Client: The target is a toxin from Pseudomonadota, possibly just one domain of it. Its sequence: MPASKRLRISGPARTDLAAIGKYTEREWGADQKRKYLDCIRQCLKSLAQNPALGMHRDDIDQGLKSHPVERHMIFYRESVNEIVIVRILHQSMDVEVNGARS

The starting nanobody: EVQLLESGGGLVQPGGSLRLSCAASGRASSIAGYGWFRQAPGKGREFVATIAVGIPYTYYGDSVKGRFTISRDNSKNTAYLQMNSLRAEDTAVYYCAAATKVRLYPDRPEAYDYWGQGTQVTVSS

The predicted pose of the binder on its target:
Amino acid sequence: MPASKRLRISGPARTDLAAIGKYTEREWGADQKRKYLDCIRQCLKSLAQNPALGMHRDDIDQGLKSHPVERHMIFYRESVNEIVIVRILHQSMDVEVNGARS
Amino acid sequence: EVQLLESGGGLVQPGGSLRLSCAASGRASSIAGYGWFRQAPGKGREFVATIAVGIPYTYYGDSVKGRFTISRDNSKNTAYLQMNSLRAEDTAVYYCAAATKVRLYPDRPEAYDYWGQGTQVTVSS
């Protein structure tokens, strides 16, 4: 079996996880928060073991991949030694890289 | 169009505090997030903090984390930056920015659609 790549979670993605946790706890309580975050964490482990599971999202940003988990989408990049989790966003969000130039 | 107006800058001693405000007008209901950036003389624009509208999301640059707090008042279309434990290296023009959609990289200036004209913060002994 190939060894898992190192899993790195970016600052913005750690903040996404914290926001998901706060929202889930507020809406459905602490038990649902723990279950939902555990589900996300297990999915991140799976991506570190097999980064090819994700969908190519060069339409958003060159080299970006995405993979769904529950009601969220994991956005990440793969390199030789690691995967980097870029964002974890609600699947309904229309994410873009740049705003309009002024 | 959205217009952003910063206020609250000024002169302060090291260790002091300031609170910046960013009032949004025009189509302010279209804002999905606010950011604060700063630019010291002769340097590029540095990310300070960002806050999302509608979800509990705040994110800070490494140089200000633990000292600065970004917040919003939903009823006033206003973002705030509370700056504590100020240092000489915090001296800069501080710019408010707004984005109309969720951005992949909220710490980049290119992620923002609208910009204020800036407010000067000077920290000197």
């Amino acid at each position: 079996m190939p060894a898992s790549k190192r899993l790195r979670i970016s600052g913005p993605a750690r903040t996404d996880l914290a926001a998901i946790g706060k929202y889930t706890e507020r809406e459905w309580g602490a038990d649902q928060k723990r279950k939902y975050l555990d589900c996300i964490r297990q999915c991140l482990k799976s991506l570190a073991q097999n980064p090819a599971l994700g969908m190519h999202r060069d339409d958003i940003d060159q080299g970006l991949k995405s993979h769904p988990v529950e009601r969220h989408m994991i956005f990440y990049r793969e390199s030789v030694n690691e995967i980097v989790i870029v964002r974890i966003l609600h699947q309904s969000m229309d994410v873009e890289v740049n705003g309009a130039r002024s | 169009e959205v217009q952003l107006l910063e206020s609250g800058g000024g002169l302060v001693q090291p260790g002091g505090s300031l609170r910046l405000s960013c009032a949004a007008s025009g189509r302010a209901s279209s804002i999905a997030g606010y950011g604060w950036f700063r630019q010291a003389p002769g340097k590029g624009r540095e990310f300070v903090a960002t806050i999302a509208v509608g979800i509990p999301y705040t994110y800070y640059g490494d140089s200000v984390k633990g000292r600065f707090t970004i917040s919003r008042d939903n009823s006033k279309n206003t973002a705030y930056l509370q700056m504590n434990s100020l240092r000489a290296e915090d001296t800069a023009v501080y710019y408010c920015a707004a984005a109309t959609k969720v951005r992949l990289y909220p710490d980049r200036p290119e992620a923002y659609d609208y910009w204020g004209q800036g407010t000067q913060v000077t920290v000197s002994s």

Where is the site?

Consultant: It spans a helical face from the target's Gly11 to Lys22, strand residues including Phe75, Val86 and Arg87, and loops around Asp61 and Met93 to Glu96. The binder's CDR2 covers the helix, while CDR3 meets the strands and loops. Numbering is sequential along each chain, not by an antibody scheme. Every structure and outcome here is computed, with nothing measured.

Client: Is the binder change Ala111Ser an improvement or a regression?

Consultant: Neither; it is predicted to perform on par, so the start remains the incumbent, our best design so far. In CDR3, Ala111 only grazes the target's Val97 to Gly99. Serine adds a hydrogen bond to the Val97 backbone, perhaps worth little because water could supply one too.

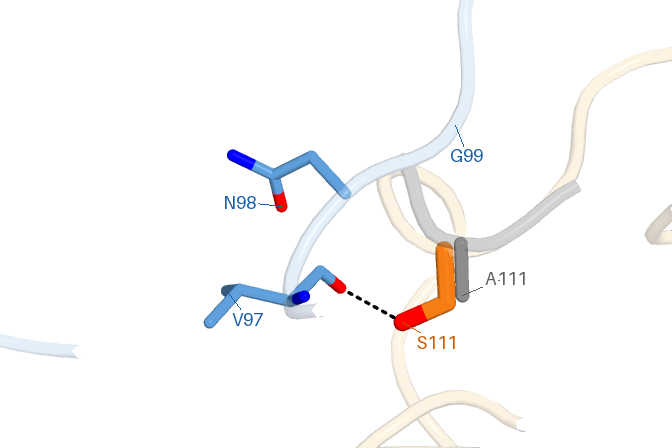
Ala111Ser beside the target's Val97, Asn98 and Gly99, with the old side chain gray, the new one orange and target residues blue. Here and below, any dashes link polar atoms that lie close in one sampled model; the text counts only contacts that most of the models share.

Client: Could Val102Ile+Tyr105Asp weaken the interaction?

Consultant: Yes, the prediction is far worse, with no reliable pose. In the incumbent's CDR3, Val102 rests against the target's Leu89 and Met93, and Tyr105 hydrogen-bonds to its Asp61 and Arg77. Aspartate would remove the ring and put negative charge near Asp61, a plausible cause, though isoleucine may contribute.

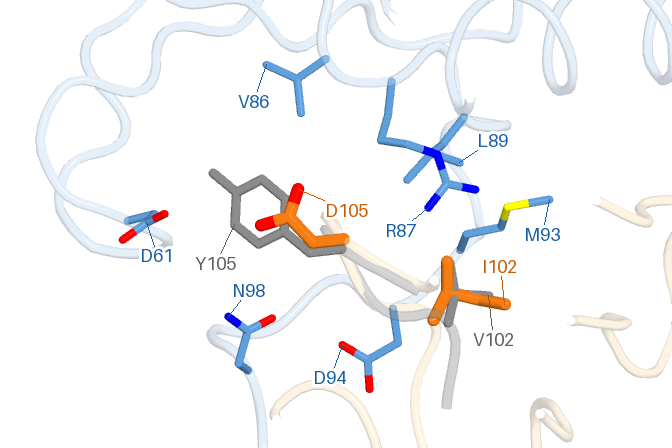
Val102Ile+Tyr105Asp with the target's Asp61, Val86, Leu89 and Met93.

Client: Would Gly54Glu+Pro106Leu make the binder better?

Consultant: Probably not; it looks worse in the model. Position 54 in CDR2 makes no lasting contact either way, and 106 in CDR3 still only brushes the target's Arg87. Elsewhere, the binder's Leu104 loses the target's Val97, and its Asp113 loses a hydrogen bond to the target's Ala100. Replacing glycine or proline may shift a loop.

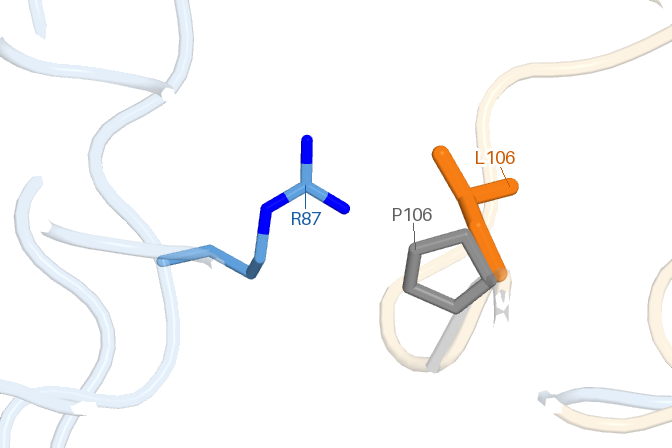
Pro106Leu beside the target's Arg87.

Client: Is Pro56Asn+Leu104Gln+Tyr112Gly a step forward or back?

Consultant: A large predicted step back, without a dependable pose. The incumbent's Leu104 sits in a mostly hydrophobic target pocket lined by Leu64, Phe75 and Val86, where a polar amide would be hard to satisfy. But Pro56 also lies against the target's Ala19 and Lys22, and Tyr112, though marginal to the interface, may support CDR3, so the blame cannot be assigned.

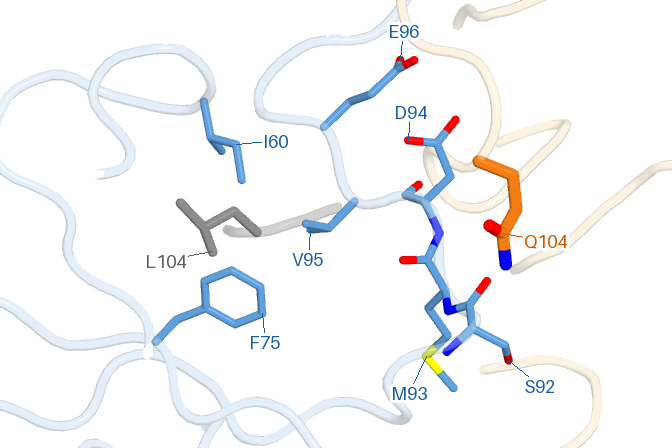
Leu104Gln overlaid on the incumbent's pose, near the target's Ile60, Phe75 and Val95.

Client: Could Leu104Met+Pro106Ile+Ala111Ser weaken binding?

Consultant: Unlikely; it is predicted to strengthen it, and this variant becomes the incumbent. Flexible, hydrophobic Met104 keeps leucine's pocket partners, though a backbone hydrogen bond to the target's Arg87 goes. Ile106 reaches the target's Pro12, and Ser111 again bonds to Val97. Since serine alone is neutral, the gain probably involves 104, 106 or both.

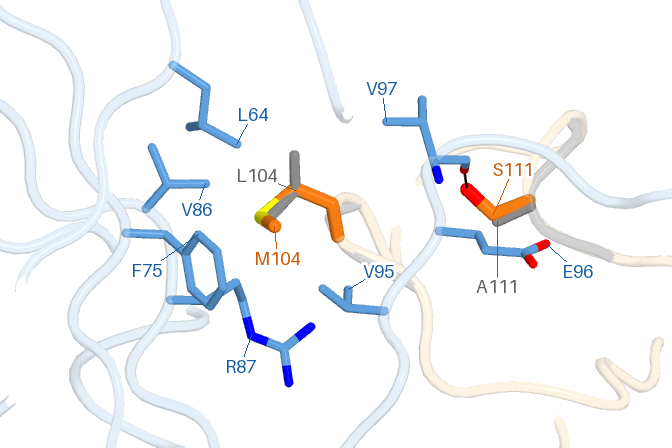
Leu104Met+Ala111Ser with the target's Leu64, Phe75, Val86 and Val97.

Client: Would Tyr57Phe improve it?

Consultant: Probably not; the prediction looks unchanged, and the incumbent stays. In CDR2, Tyr57 hydrogen-bonds to the target's Pro12 backbone and lies over Thr15, Asp16 and Ala19. Phenylalanine gives up that bond and Ala19 but packs against Pro12 and Arg87, apparently an even trade.

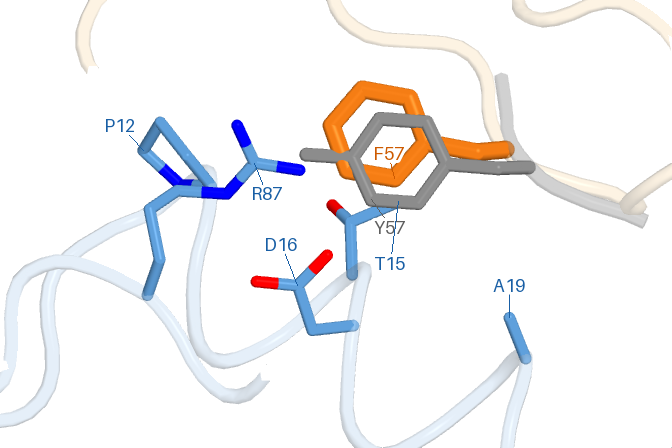
Tyr57Phe with the target's Pro12, Thr15, Asp16, Ala19 and Arg87.

Client: Is Tyr57His an improvement or a regression?

Consultant: A large predicted regression. Histidine holds on to the target's Thr15 and Ala19, but loses Asp16 and the Pro12 bond. Phenylalanine manages without that bond, so the likelier problem is a smaller, more polar ring covering the helix poorly.

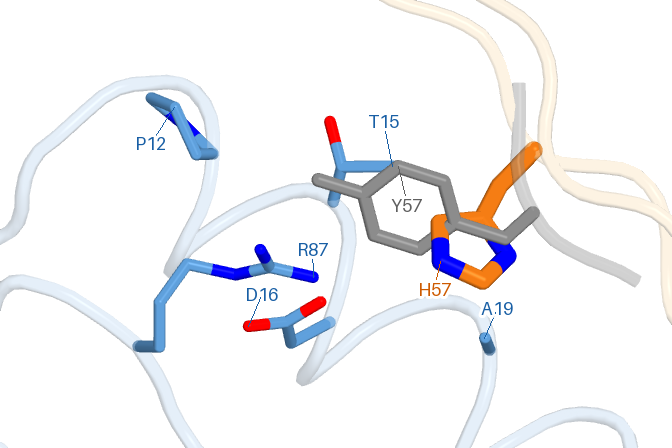
Tyr57His with the target's Pro12, Thr15, Asp16 and Ala19.

Client: Could Gly33Ala weaken the interaction?

Consultant: Unlikely; modelled binding stays similar, and the change is not kept. Neither residue at this CDR1 position makes sustained contact with the target, and the added methyl seems tolerated.

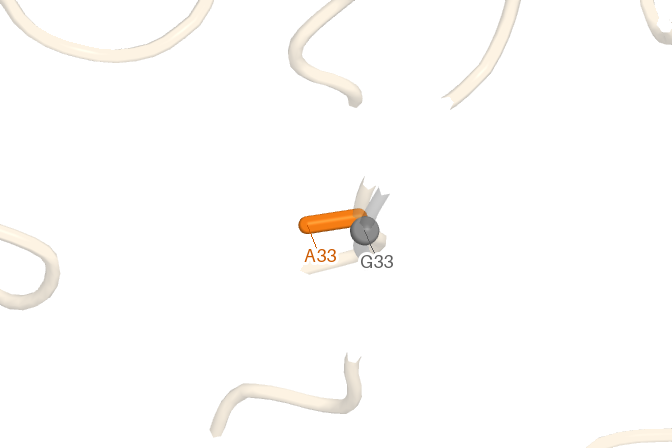
Gly33Ala, with no target residue near enough to be drawn.

Client: Would Ala32Ser+Tyr57Phe make the binder better?

Consultant: Probably, yes; it is predicted to be better and becomes the incumbent. Phe57 makes the same trade as before, and Met104 now also touches the target's Ile60. Since Tyr57Phe alone is neutral, Ser32 in CDR1 seems to matter, by itself or in combination. Like alanine, it has no steady target contact, so the contacts do not explain its role.

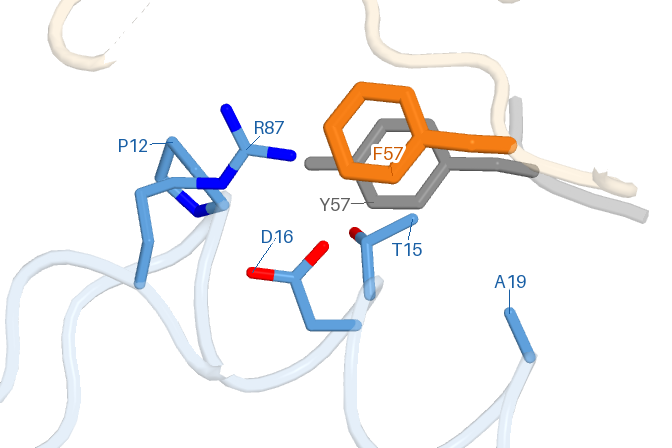
Tyr57Phe with the target's Pro12, Thr15, Asp16 and Arg87.

Client: Is Asp113Pro a gain or a loss?

Consultant: A predicted gain, making this the new incumbent. Asp113 in CDR3 has been sitting close to the target's Glu96, negative beside negative. Proline makes no lasting contact, so the benefit probably comes from removing that repulsion, and perhaps from stiffening the loop.

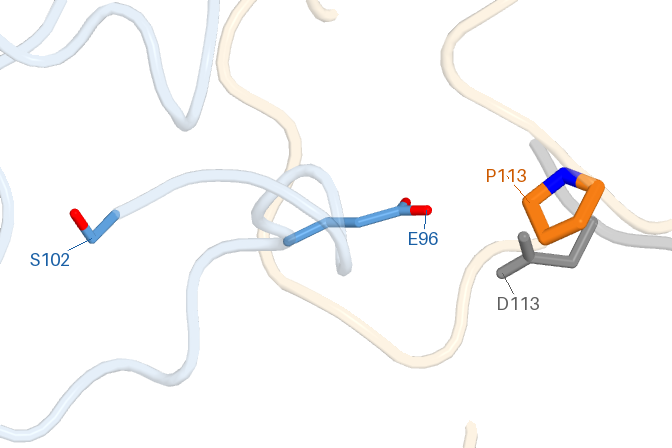
Asp113Pro with the target's Glu96 and Ser102.

Client: Could Tyr59Ile weaken binding?

Consultant: Unlikely; it is expected to stay similar, so the incumbent stands. Tyr59 in CDR2 covers the target's Gly11 and Pro12, whereas isoleucine covers Pro12 and Thr15. The binder's Ile55 and Phe57 lose touch with the target's Met93 and Asp16, respectively, at no evident net cost. Position 59 seems not to need a ring.

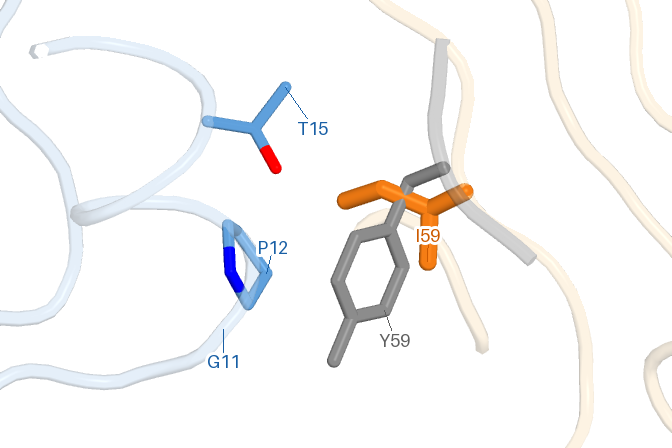
Tyr59Ile with the target's Gly11, Pro12 and Thr15.

Client: Would Ile55Gly+Tyr59Ala+Tyr105Gly help?

Consultant: Probably not; it looks far worse, and the model finds no convincing pose. The changes strip away the side chains that meet the target's Met93, its Gly11 and Pro12, and its Asp61, Arg77 and Val86. Losing packing and hydrogen bonds across both loops could explain that, but no single change is isolated.

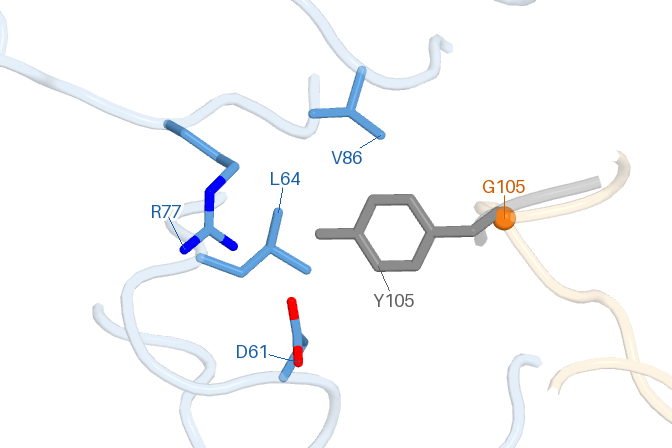
Tyr105Gly overlaid on the incumbent's pose, with the target's Asp61, Leu64, Arg77 and Val86.

Client: Is Phe57Pro+Tyr59Phe+Tyr105Phe an improvement or a regression?

Consultant: A large regression in the prediction. Phe59 keeps tyrosine's contacts, but Pro57 touches only the target's Thr15. Phe105 still packs against Asp61 and Val86, yet has no hydroxyl to bond with Asp61 and Arg77. The binder's Ile55 and Pro56 also lose their contacts, and new ones from its residues 99 to 101 apparently fail to compensate. Both the lost ring and the lost bonds are suspects.

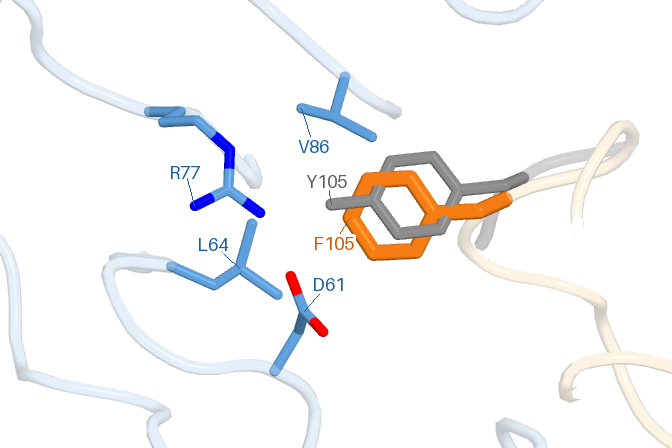
Tyr105Phe with the target's Asp61, Leu64, Arg77 and Val86.

Client: Could Phe57Val+Ile106Met weaken the interaction?

Consultant: Yes, the model suggests it does. Met106 keeps the target's Pro12 and adds Arg87, but Val57 retains only Thr15, and neighboring Pro56 loses the target's Lys22. Valine is probably too small to replace the ring, though methionine's effect is not separated.

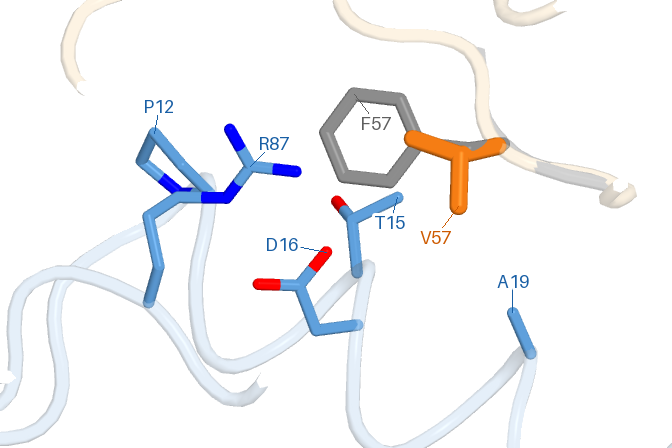
Phe57Val with the target's Pro12, Thr15, Asp16 and Arg87.

Client: Would Phe57Tyr+Met104Leu make the binder better?

Consultant: Probably not; restoring these starting residues looks worse in the model. Tyr57 regains its bond to the target's Pro12 but drops Arg87. Leu104 keeps the target's Ile60, Phe75 and Arg87 while losing Leu64 and Val86, and the binder's Pro56 again loses Lys22. Given the earlier tie at 57, poorer pocket filling is a reasonable guess, although the surrounding design has changed since.

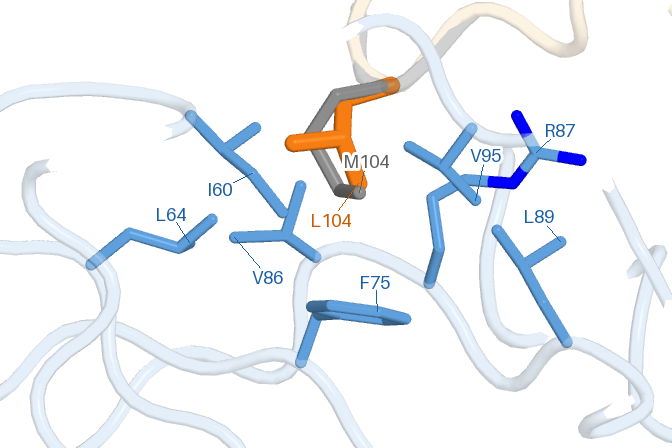
Met104Leu with the target's Ile60, Leu64, Phe75, Val86 and Arg87.

Client: Is Phe57Leu+Lys101Val a step forward or back?

Consultant: A large predicted step back. Leu57 keeps the target's Thr15 and Asp16 but misses Pro12 and Arg87. In CDR3, Val101 still lies against the target's Asp94 and Glu96, but cannot form lysine's salt bridge to Asp94. Either loss could matter.

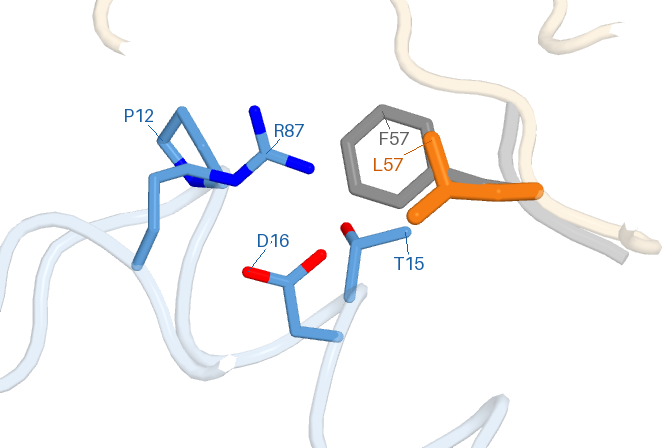
Phe57Leu with the target's Pro12, Thr15, Asp16 and Arg87.

Client: Which design comes out best overall?

Consultant: The one carrying Ala32Ser+Tyr57Phe+Leu104Met+Pro106Ile+Ala111Ser+Asp113Pro. It is predicted to bind far better than the start, with a confidently modelled interface. Its sequence: EVQLLESGGGLVQPGGSLRLSCAASGRASSISGYGWFRQAPGKGREFVATIAVGIPFTYYGDSVKGRFTISRDNSKNTAYLQMNSLRAEDTAVYYCAAATKVRMYIDRPESYPYWGQGTQVTVSS

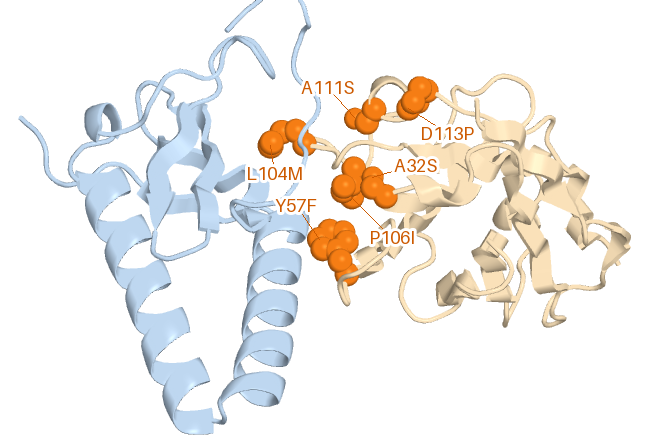
The final complex, with the target pale blue, the binder pale orange and side chains differing from the start as orange spheres.

Client: So what does this target want from a binder?

Consultant: The predictions favor a large aromatic ring at binder position 57 against the helix, ideally with phenylalanine paired with Ser32, while 59 accepts tyrosine or isoleucine. In CDR3 they favor hydrophobic methionine at 104 in the target's Ile60, Leu64, Phe75 and Val86 pocket, tyrosine at 105 bonding to Asp61 and Arg77, and positive lysine at 101 beside Asp94. Nonpolar Ile55, Pro56, Val102 and Ile106 add packing, and the backbones of 102 and 103 hydrogen-bond to the target.

The clearest things to avoid are histidine at 57 and aspartate at 113, near the target's Glu96. Nonaromatic residues at 57, a polar one at 104, and losing the hydroxyl at 105 or the charge at 101 also look unfavorable, though that evidence comes only from combined changes.